# Redesigning a minibinder against an Fe-S metabolism associated protein

The target was a bacterial Fe-S metabolism associated domain-containing protein.

Target sequence: MSKIEKWRDEFSFLEGNDRLMYIIDLAKNKTSLPVELRTEDRLVKGCMSQIWIDVGLVEDIVRVYYDSDAMITKGITSVICDCFSDISLSEALAITRDDLNQLGIKELLTAQRRNGLSSLIGNIQTRLQRL

Starting binder sequence: GIRAYVMIEPGGRLRILIRSDSVEKLKRFKEDLFSMFRELGAKILKSKRRGKLLRAVVRSEDPEYVLKQIAVVGARHDADVFPVPPQ

The predicted pose of the binder on its target:
């Protein structure tokens, strides 16, 4: 089961603001990027909340590291990053925006936050291409 | 442990999401919550459970009082109750 199919299944039980509250719960107790690595070069441009991203390979498996200064943003970021994580680089490079739109997160967001989501996805894809 | 998230929505609605580490703890918490909702005259509009996750919608003439009582019942079940502001 792909990561996107996993998340679609988890969200299928939820509707409307249930999904938002579930996303907040996912962000609780998450740690991924040490605070000293919240550097300017990891900061996603074009987002109203602060999001830091880094991407790497461990034995050809993609690892995505992240943090955020807001709980809702951190939860959304954790789901998007998970979709790219723990898979091969070739699999990660094949993920499209249309694939991620299947999660239904975009519909929960204001127009300004949708722009931030687009910037987040683009940042991850650009970093993957540079590996 | 149990975490409960409660959002007050328009029309006196409380949207509730509860995650537990135990189905048995979740069922006991649900029973006490729903008993309390009935005692307060709050109407349970929706209730569904899938494993360790429960979602519910409740309507009340005084949703802020109901939220307070959710926290009171939560304390008896060692549950963390989190009010979530509407978006």
């Amino acid at each position: 089961m792909s990561k996107i199919e996993k998340w679609r299944d988890e969200f299928s039980f939820l509707e409307g603001n249930d999904r938002l509250m579930y996303i907040i719960d996912l962000a609780k107790n998450k740690t991924s990027l040490p605070v000293e690595l919240r550097t300017e070069d990891r900061l996603v441009k074009g987002c109203m909340s602060q999001i830091w991203i880094d991407v790497g390979l461990v034995e050809d498996i993609v690892r995505v590291y992240y943090d955020s200064d807001a709980m809702i943003t951190k939860g959304i970021t954790s789901v998007i990053c998970d979709c790219f994580s723990d898979i091969s680089l070739s699999e990660a490079l094949a993920i499209t925006r249309d694939d991620l739109n299947q999660l239904g997160i975009k519909e929960l967001l204001t127009a300004q936050r949708r722009n931030g989501l687009s910037s987040l996805i683009g940042n991850i894809q650009t970093r993957l291409q540079r590996l | 442990g149990i975490r409960a998230y409660v959002m007050i929505e328009p029309g006196g609605r409380l949207r509730i999401l509860i995650r537990s580490d135990s189905v048995e703890k979740l069922k006991r918490f649900k029973e006490d919550l729903f008993s309390m909702f009935r005692e307060l005259g709050a109407k349970i509009l929706k209730s569904k459970r899938r494993g360790k996750l429960l979602r519910a919608v409740v309507r009340s003439e005084d949703p802020e009082y109901v939220l307070k009582q959710i926290a009171v019942v939560g304390a008896r079940h060692d549950a963390d109750v989190f009010p979530v502001p509407p978006q």

All structures and binding effects described here were inferred by computation, and none was measured.

## 1. E9R, L17T, K46D and F82M

In the starting binder, L17 lay against target M21 and Y22, and F82 against target K28. Binder E9 hydrogen-bonded to target N17, and binder K46 paired with target E15. With all four replaced, the modelled interface deteriorated sharply, leaving no reliable binding mode. Lost hydrophobic contact at 17 or charge repulsion at 46 could have been responsible.

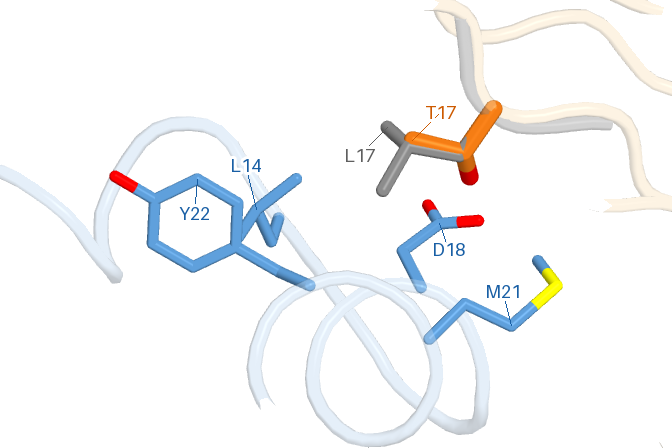
L17T overlaid on the earlier pose near target M21 and Y22, with the old side chain gray, the new one orange and target residues blue. Here and below, any dashes link polar atoms that lie close in one sampled model; the text follows the consensus of the predictions, so the two can differ.

## 2. V6S, I16V, K46R and Q87N

Binder V6 and I16 only grazed target M21, K46 paired with target E15, and the terminal Q87 touched target L20 and hydrogen-bonded to target R113. This variant was expected to be a stronger binder and became the best design so far. N87 kept the bond to target R113 and added one to the backbone of target L108, perhaps because the shorter amide fitted better there. Binder M7 and V84 gained contact with target M21 and I24 respectively, while position 46 lost its salt bridge.

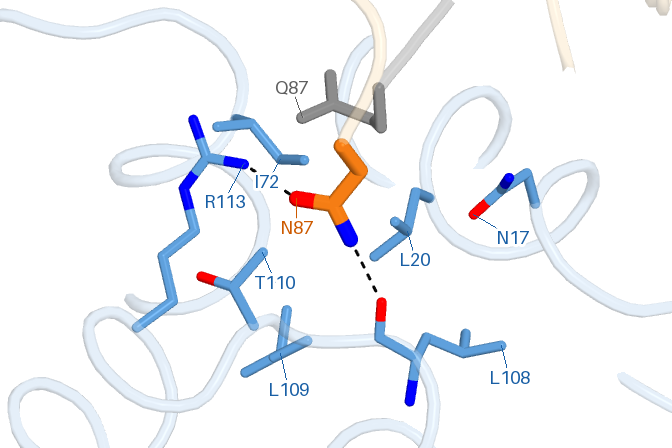
Q87N beside target L20, L108 and R113.

## 3. Y5W, R15E and V16Q

Binder Y5 covered target M21, I24 and D25, hydrogen-bonding to the last. R15 formed a salt bridge with target D18, and V16 was peripheral. The prediction was a much weaker binder, with no dependable placement. Glutamate would have faced an acid, and tryptophan may have been too bulky for the tyrosine's site.

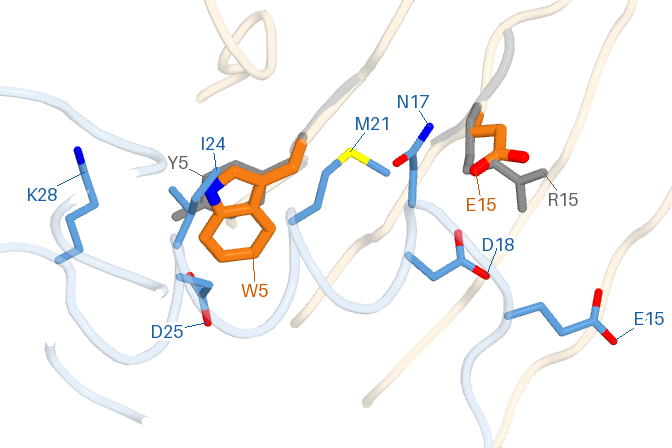
R15E and Y5W overlaid on the earlier pose near target D18, M21 and D25.

## 4. R19N, R50H and N87Q

Binder R19 paired with target D25, R50 rested on target F13, and N87 bonded to target L108 and R113. The modelled interface deteriorated. N19 hydrogen-bonded to target D25 and H50 still met target F13, but Q87 lost both hydrogen bonds and touched only target L20. That made the terminus a plausible cause, although it was not changed alone.

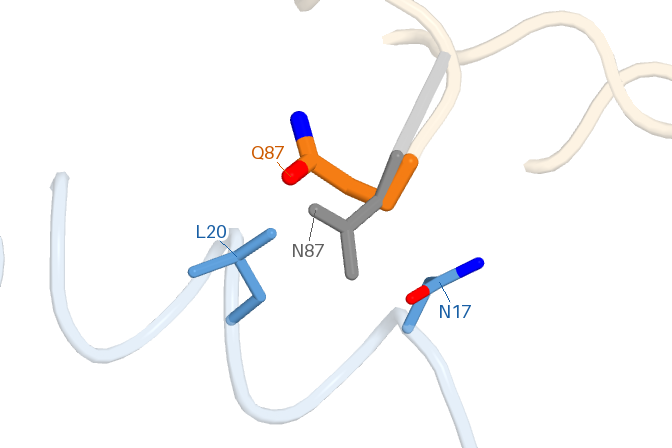
N87Q near target N17 and L20, with the old binder overlaid on the new pose.

## 5. R3N, L17K, F82Y and N87H

These substitutions reached across the interface: binder R3 met target D25, L17 target M21 and Y22, F82 target K28, and N87 target L108 and R113. The result was expected to be a weaker binder. It sat differently, with Y82 against target D69 and A70, while N3 and K17 made no lasting contact. Charged lysine probably suited the leucine's hydrophobic site poorly.

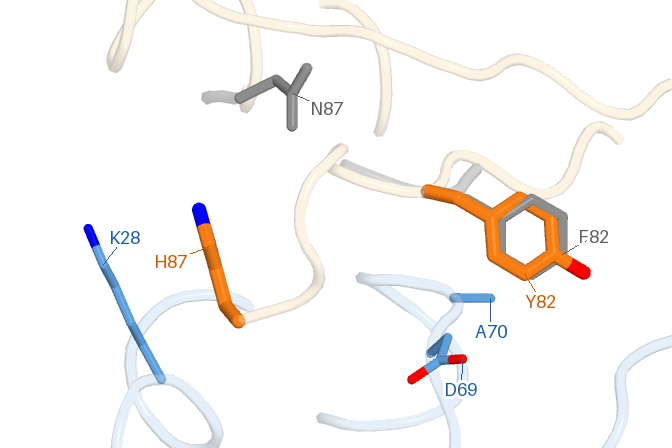
N87H and F82Y with target K28, D69 and A70, the old binder overlaid on the new pose.

## 6. G12N, R15A, R55A and F82V

Binder R15 and R55 both formed salt bridges with target D18, and R55 also engaged target F13, L14 and E15. F82 lay on target K28, while G12 had no consistent partner. The modelled interface improved, and all four substitutions were carried forward.

A55 sat against target D18, and V82 met target M71, a natural hydrophobic partner. Binder L17 gained contact with target L14, and binder K48 bonded to the backbone of target F13. Trimming two long arginines may have let the sheet settle against the target, outweighing the lost salt bridges.

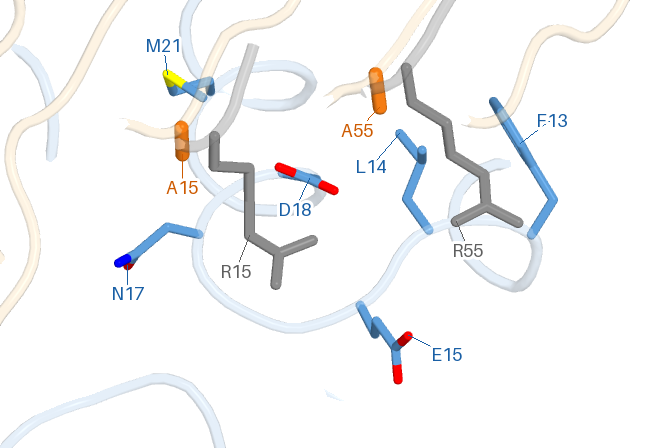
R55A and R15A facing target F13, E15, D18 and M21.

## 7. Y5F, S6R and K48Y

Binder Y5 hydrogen-bonded to target D25, K48 bonded to the backbone of target F13, and S6 skimmed target M21. A far weaker binder was predicted, and it could not be placed reliably. Both hydrogen bonds were at risk, and a long arginine at 6 may also have disturbed the first strand.

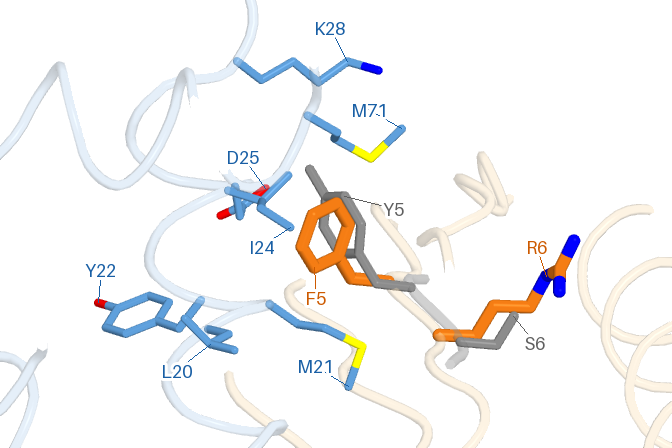
Y5F and S6R overlaid on the earlier pose near target M21, I24 and D25.

## 8. A15S, V16A, A55K and N87R

Binder A55 touched target D18, with A15 and V16 just within reach, while N87 hydrogen-bonded to target N17, L108 and R113. The modelled interface deteriorated severely, and no convincing complex emerged. An arginine at 87 could have disrupted those bonds and repelled target R113, though the other substitutions may have contributed.

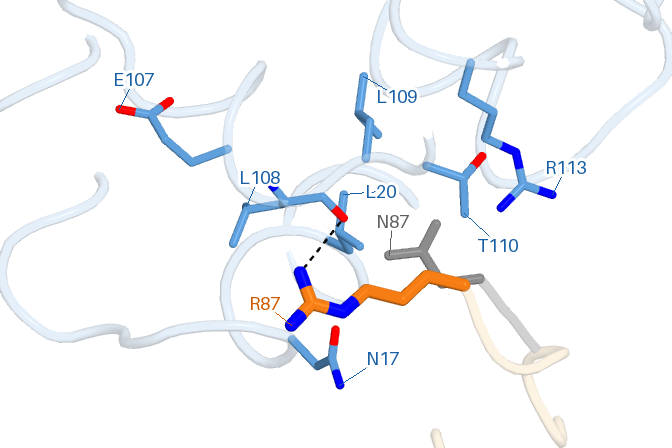
N87R with target N17, L108 and R113.

## 9. L17V, A55L and V57D

Binder L17 nestled against target L14, M21 and Y22. A55 contacted target D18, which V57 only brushed. This variant was expected to be a much weaker binder and had no well-defined position. Valine may have fallen short of the hydrophobic patch, while leucine at 55 may have crowded the target aspartate.

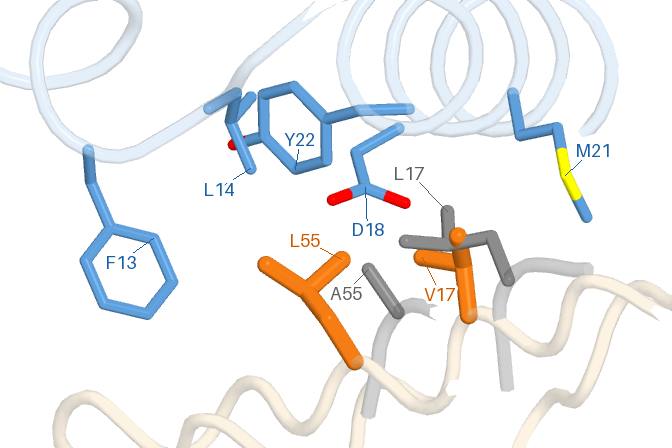
L17V and A55L with target L14, D18, M21 and Y22.

## 10. S6N, K48R, A56D and V57D

Of these binder residues, only K48 made substantial contact, with target F13. The modelled interface was essentially unchanged, and the substitutions were not kept. R48 reproduced the lysine's packing and backbone hydrogen bond. D57 came close to target D18 with no evident net cost, suggesting that L17V or A55L had mattered more in the previous variant.

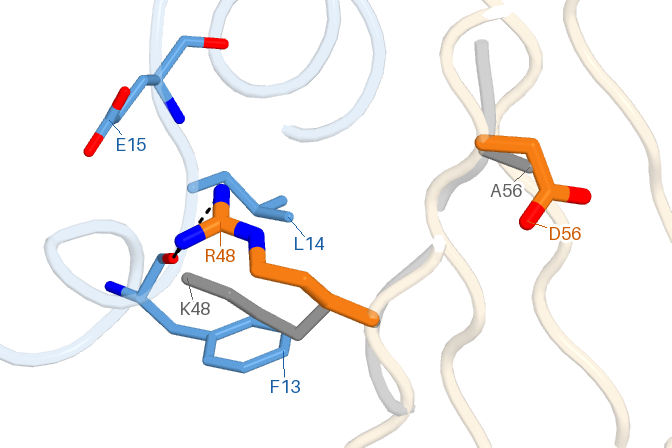
K48R and A56D with target F13, L14 and E15.

## 11. R3V, Y5F and A15R

Binder R3 and Y5 both held target D25, by a salt bridge and a hydrogen bond respectively, while A15 hardly reached the target. The expectation was a weaker binder. F5 kept the ring contacts, but both polar links to target D25 disappeared. R15 regained its salt bridge with target D18, yet contacts at binder L17, A55 and V82 were lost, which fitted the idea that bulk at 15 hindered close packing.

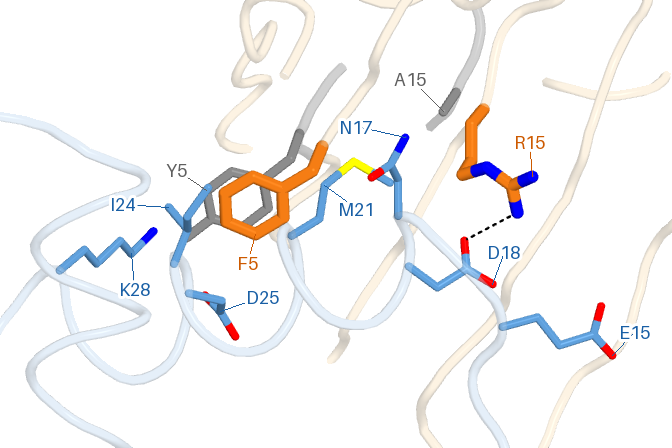
Y5F and A15R facing target D18, M21, I24 and D25.

## 12. I18V, A55K, V82F and P83E

Binder A55 rested on target D18 and V82 on target M71, whereas I18 and P83 offered little or no contact. The modelled interface deteriorated greatly. K55 gained a hydrogen bond to the backbone of target F13, but F82 switched to target K28 and binder L17 lost target L14. Larger residues at 55 and 82 apparently undid the packing gained in variant 6, although the contacts did not fully explain so large a decline.

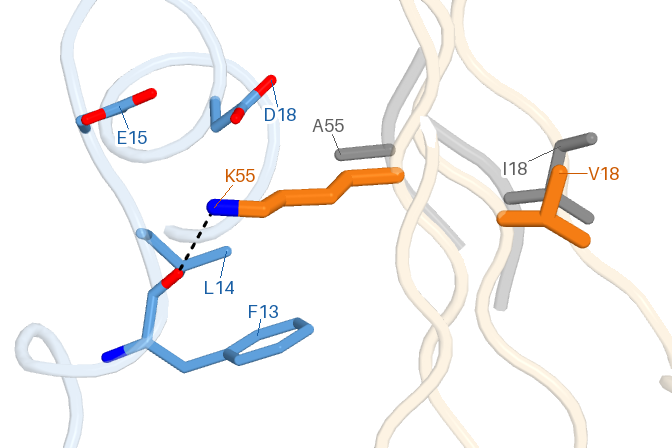
A55K and I18V with target F13, L14 and D18.

## 13. R19G, K48P and P85L

Binder R19 paired with target D25, K48 held target F13, and P85 grazed target I72. This combination was expected to be a far weaker binder. It shifted on the target, none of the new residues kept a contact, and N87 lost its bonds to target N17 and R113. Glycine and proline are poor strand formers, so the sheet itself may have suffered.

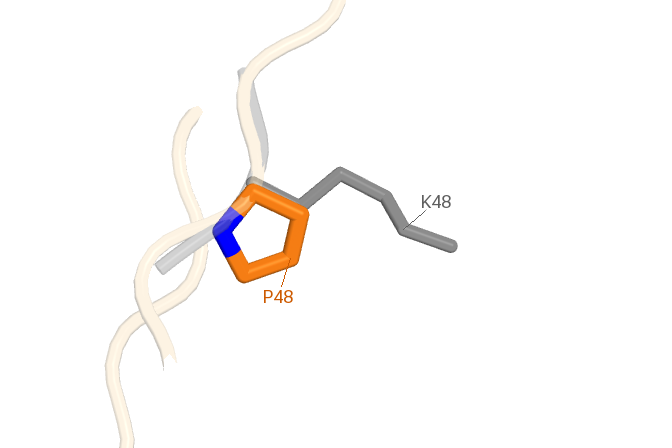
K48P with the old binder overlaid on the new pose and no target residue near enough to draw.

## 14. A15K, V16I, K27L and N87Q

Binder N87 bonded to target N17, L108 and R113. A15 and V16 skimmed target D18 and M21, and the binder's helical K27 had no regular partner. A large deterioration of the modelled interface followed. K15 reached the backbone of target E15, but A55 left target D18 and Q87 made only glancing contacts. Extra length at 15 and 87 probably spoiled the fit.

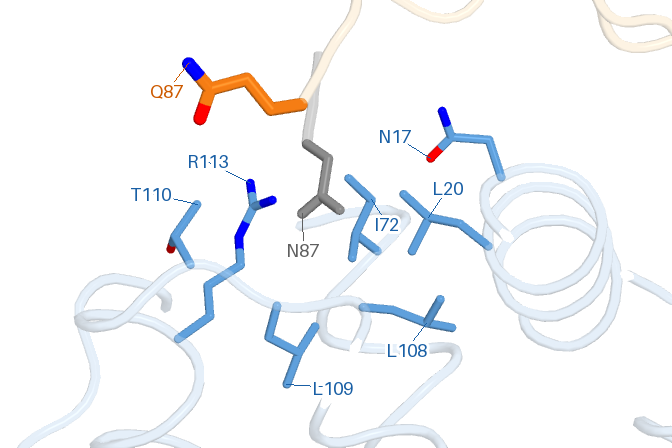
N87Q near target I72, L108, T110 and R113.

## 15. R3Y, A15I, R19Y and D80W

Binder R3 and R19 formed salt bridges with target D25, and D80 formed one with target K28. A15 lay near target D18 and M21. The variant was predicted to be a much weaker binder, with no trustworthy arrangement. Neutral aromatic rings could not have preserved these charge pairs and may also have crowded the site.

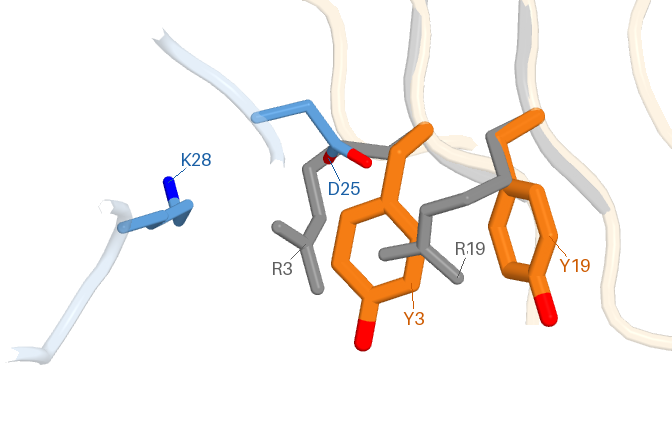
R3Y and R19Y overlaid on the earlier pose near target D25 and K28.

## 16. A15R, A55R, V82F and N87Q

Four binder positions returned to their starting residues. A15 and A55 had faced target D18, V82 had touched target M71, and N87 had bonded to target N17, L108 and R113. The modelled interface deteriorated. Both arginines recovered their salt bridges, but F82 moved to target K28, binder L17 lost target L14, and the terminal hydrogen bonds vanished. The added charge pairs seemingly could not make up for those losses.

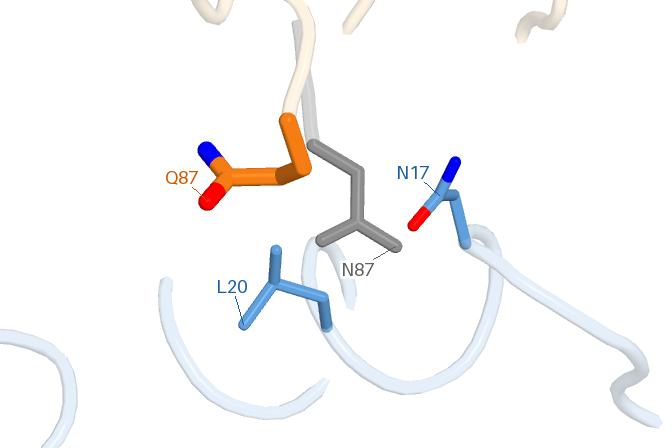
N87Q beside target N17 and L20, with the old binder superposed on the new pose.

## 17. A15S, L17A and L53N

Together, binder L17 and L53 covered target F13, L14, M21 and Y22, with A15 at the margin. A much weaker binder was expected, and its position was uncertain. Replacing both leucines with small or polar residues probably left that hydrophobic patch without a partner.

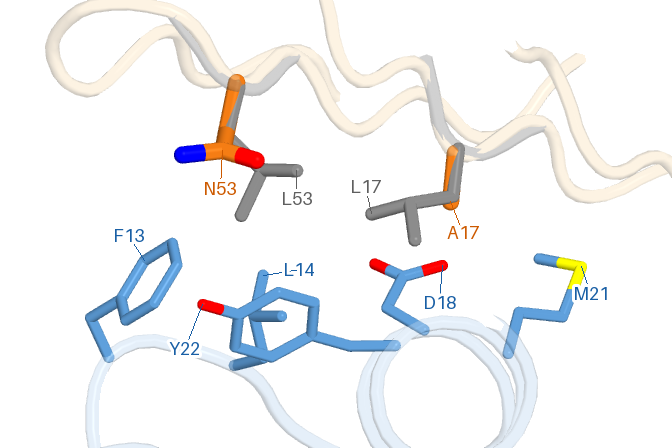
L17A and L53N overlaid on the earlier pose near target F13, L14, M21 and Y22.

## 18. R19N, V57A and A79V

Binder R19 formed a salt bridge with target D25, V57 brushed target D18, and A79 made no persistent contact. The modelled interface improved, making this the best design so far. N19 hydrogen-bonded to target D25, R3 added packing against that residue, and R50 gained a salt bridge with target E10, although binder L17 lost target L14. One arginine beside target D25 may have sufficed, given the positive target K28 nearby. R19N had also appeared in variant 4, so that decline more likely came from R50H or N87Q.

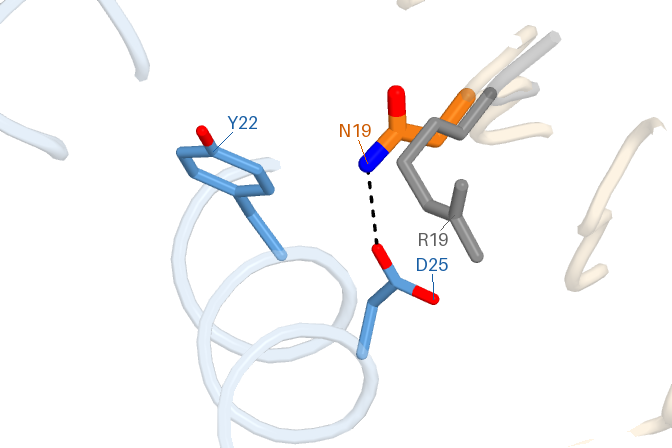
R19N beside target Y22 and D25.

## 19. R3Q, A15V, R50S and P83R

Binder R3 paired with target D25, and R50 engaged target E10 and F13, while A15 and P83 made only faint contacts. The modelled interface deteriorated steeply, leaving no credible binding mode. Losing both arginine salt bridges was a likely reason, particularly as N19 offered target D25 no charge.

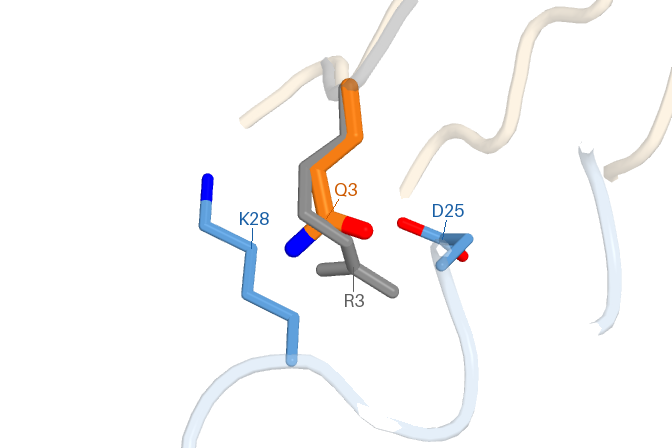
R3Q overlaid on the earlier pose near target D25 and K28.

## The final design and what the predictions favor

Variant 18 was the best overall and was expected to be a much stronger binder than the starting design. It carried V6S, G12N, R15A, I16V, R19N, K46R, R55A, V57A, A79V, F82V and Q87N.

Final binder sequence: GIRAYSMIEPGNRLAVLINSDSVEKLKRFKEDLFSMFRELGAKILRSKRRGKLLAAAVRSEDPEYVLKQIAVVGARHDVDVVPVPPN

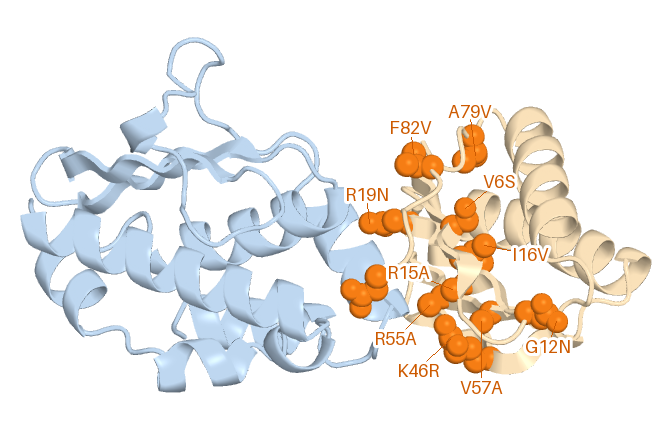
The final complex, with the target pale blue, the binder pale orange and side chains that differ from the start as orange spheres.

Substitutions always came in groups, so preferences at single positions remain inferences. The predictions favored hydrophobic cover for target F13, M21, Y22 and I24, supplied by binder Y5, M7, L17 and L53, and valines at 82 and 84 against target M71. Opposite target D18, they favored alanine at 15 and 55 over long basic residues, even those that formed salt bridges.

Around that core, the preferred polar contacts were binder R3, Y5 and N19 to target D25, binder R50 to target E10, and lysine or arginine at 48 to the backbone of target F13. At 87 they favored asparagine, bonded to target L108 and R113, over even the closely related glutamine.

The predictions argued against shortening the two leucines or making them polar, replacing binder R3, Y5 or R50, enlarging positions 15, 55 or 82, and putting glycine or proline into the contacting strands.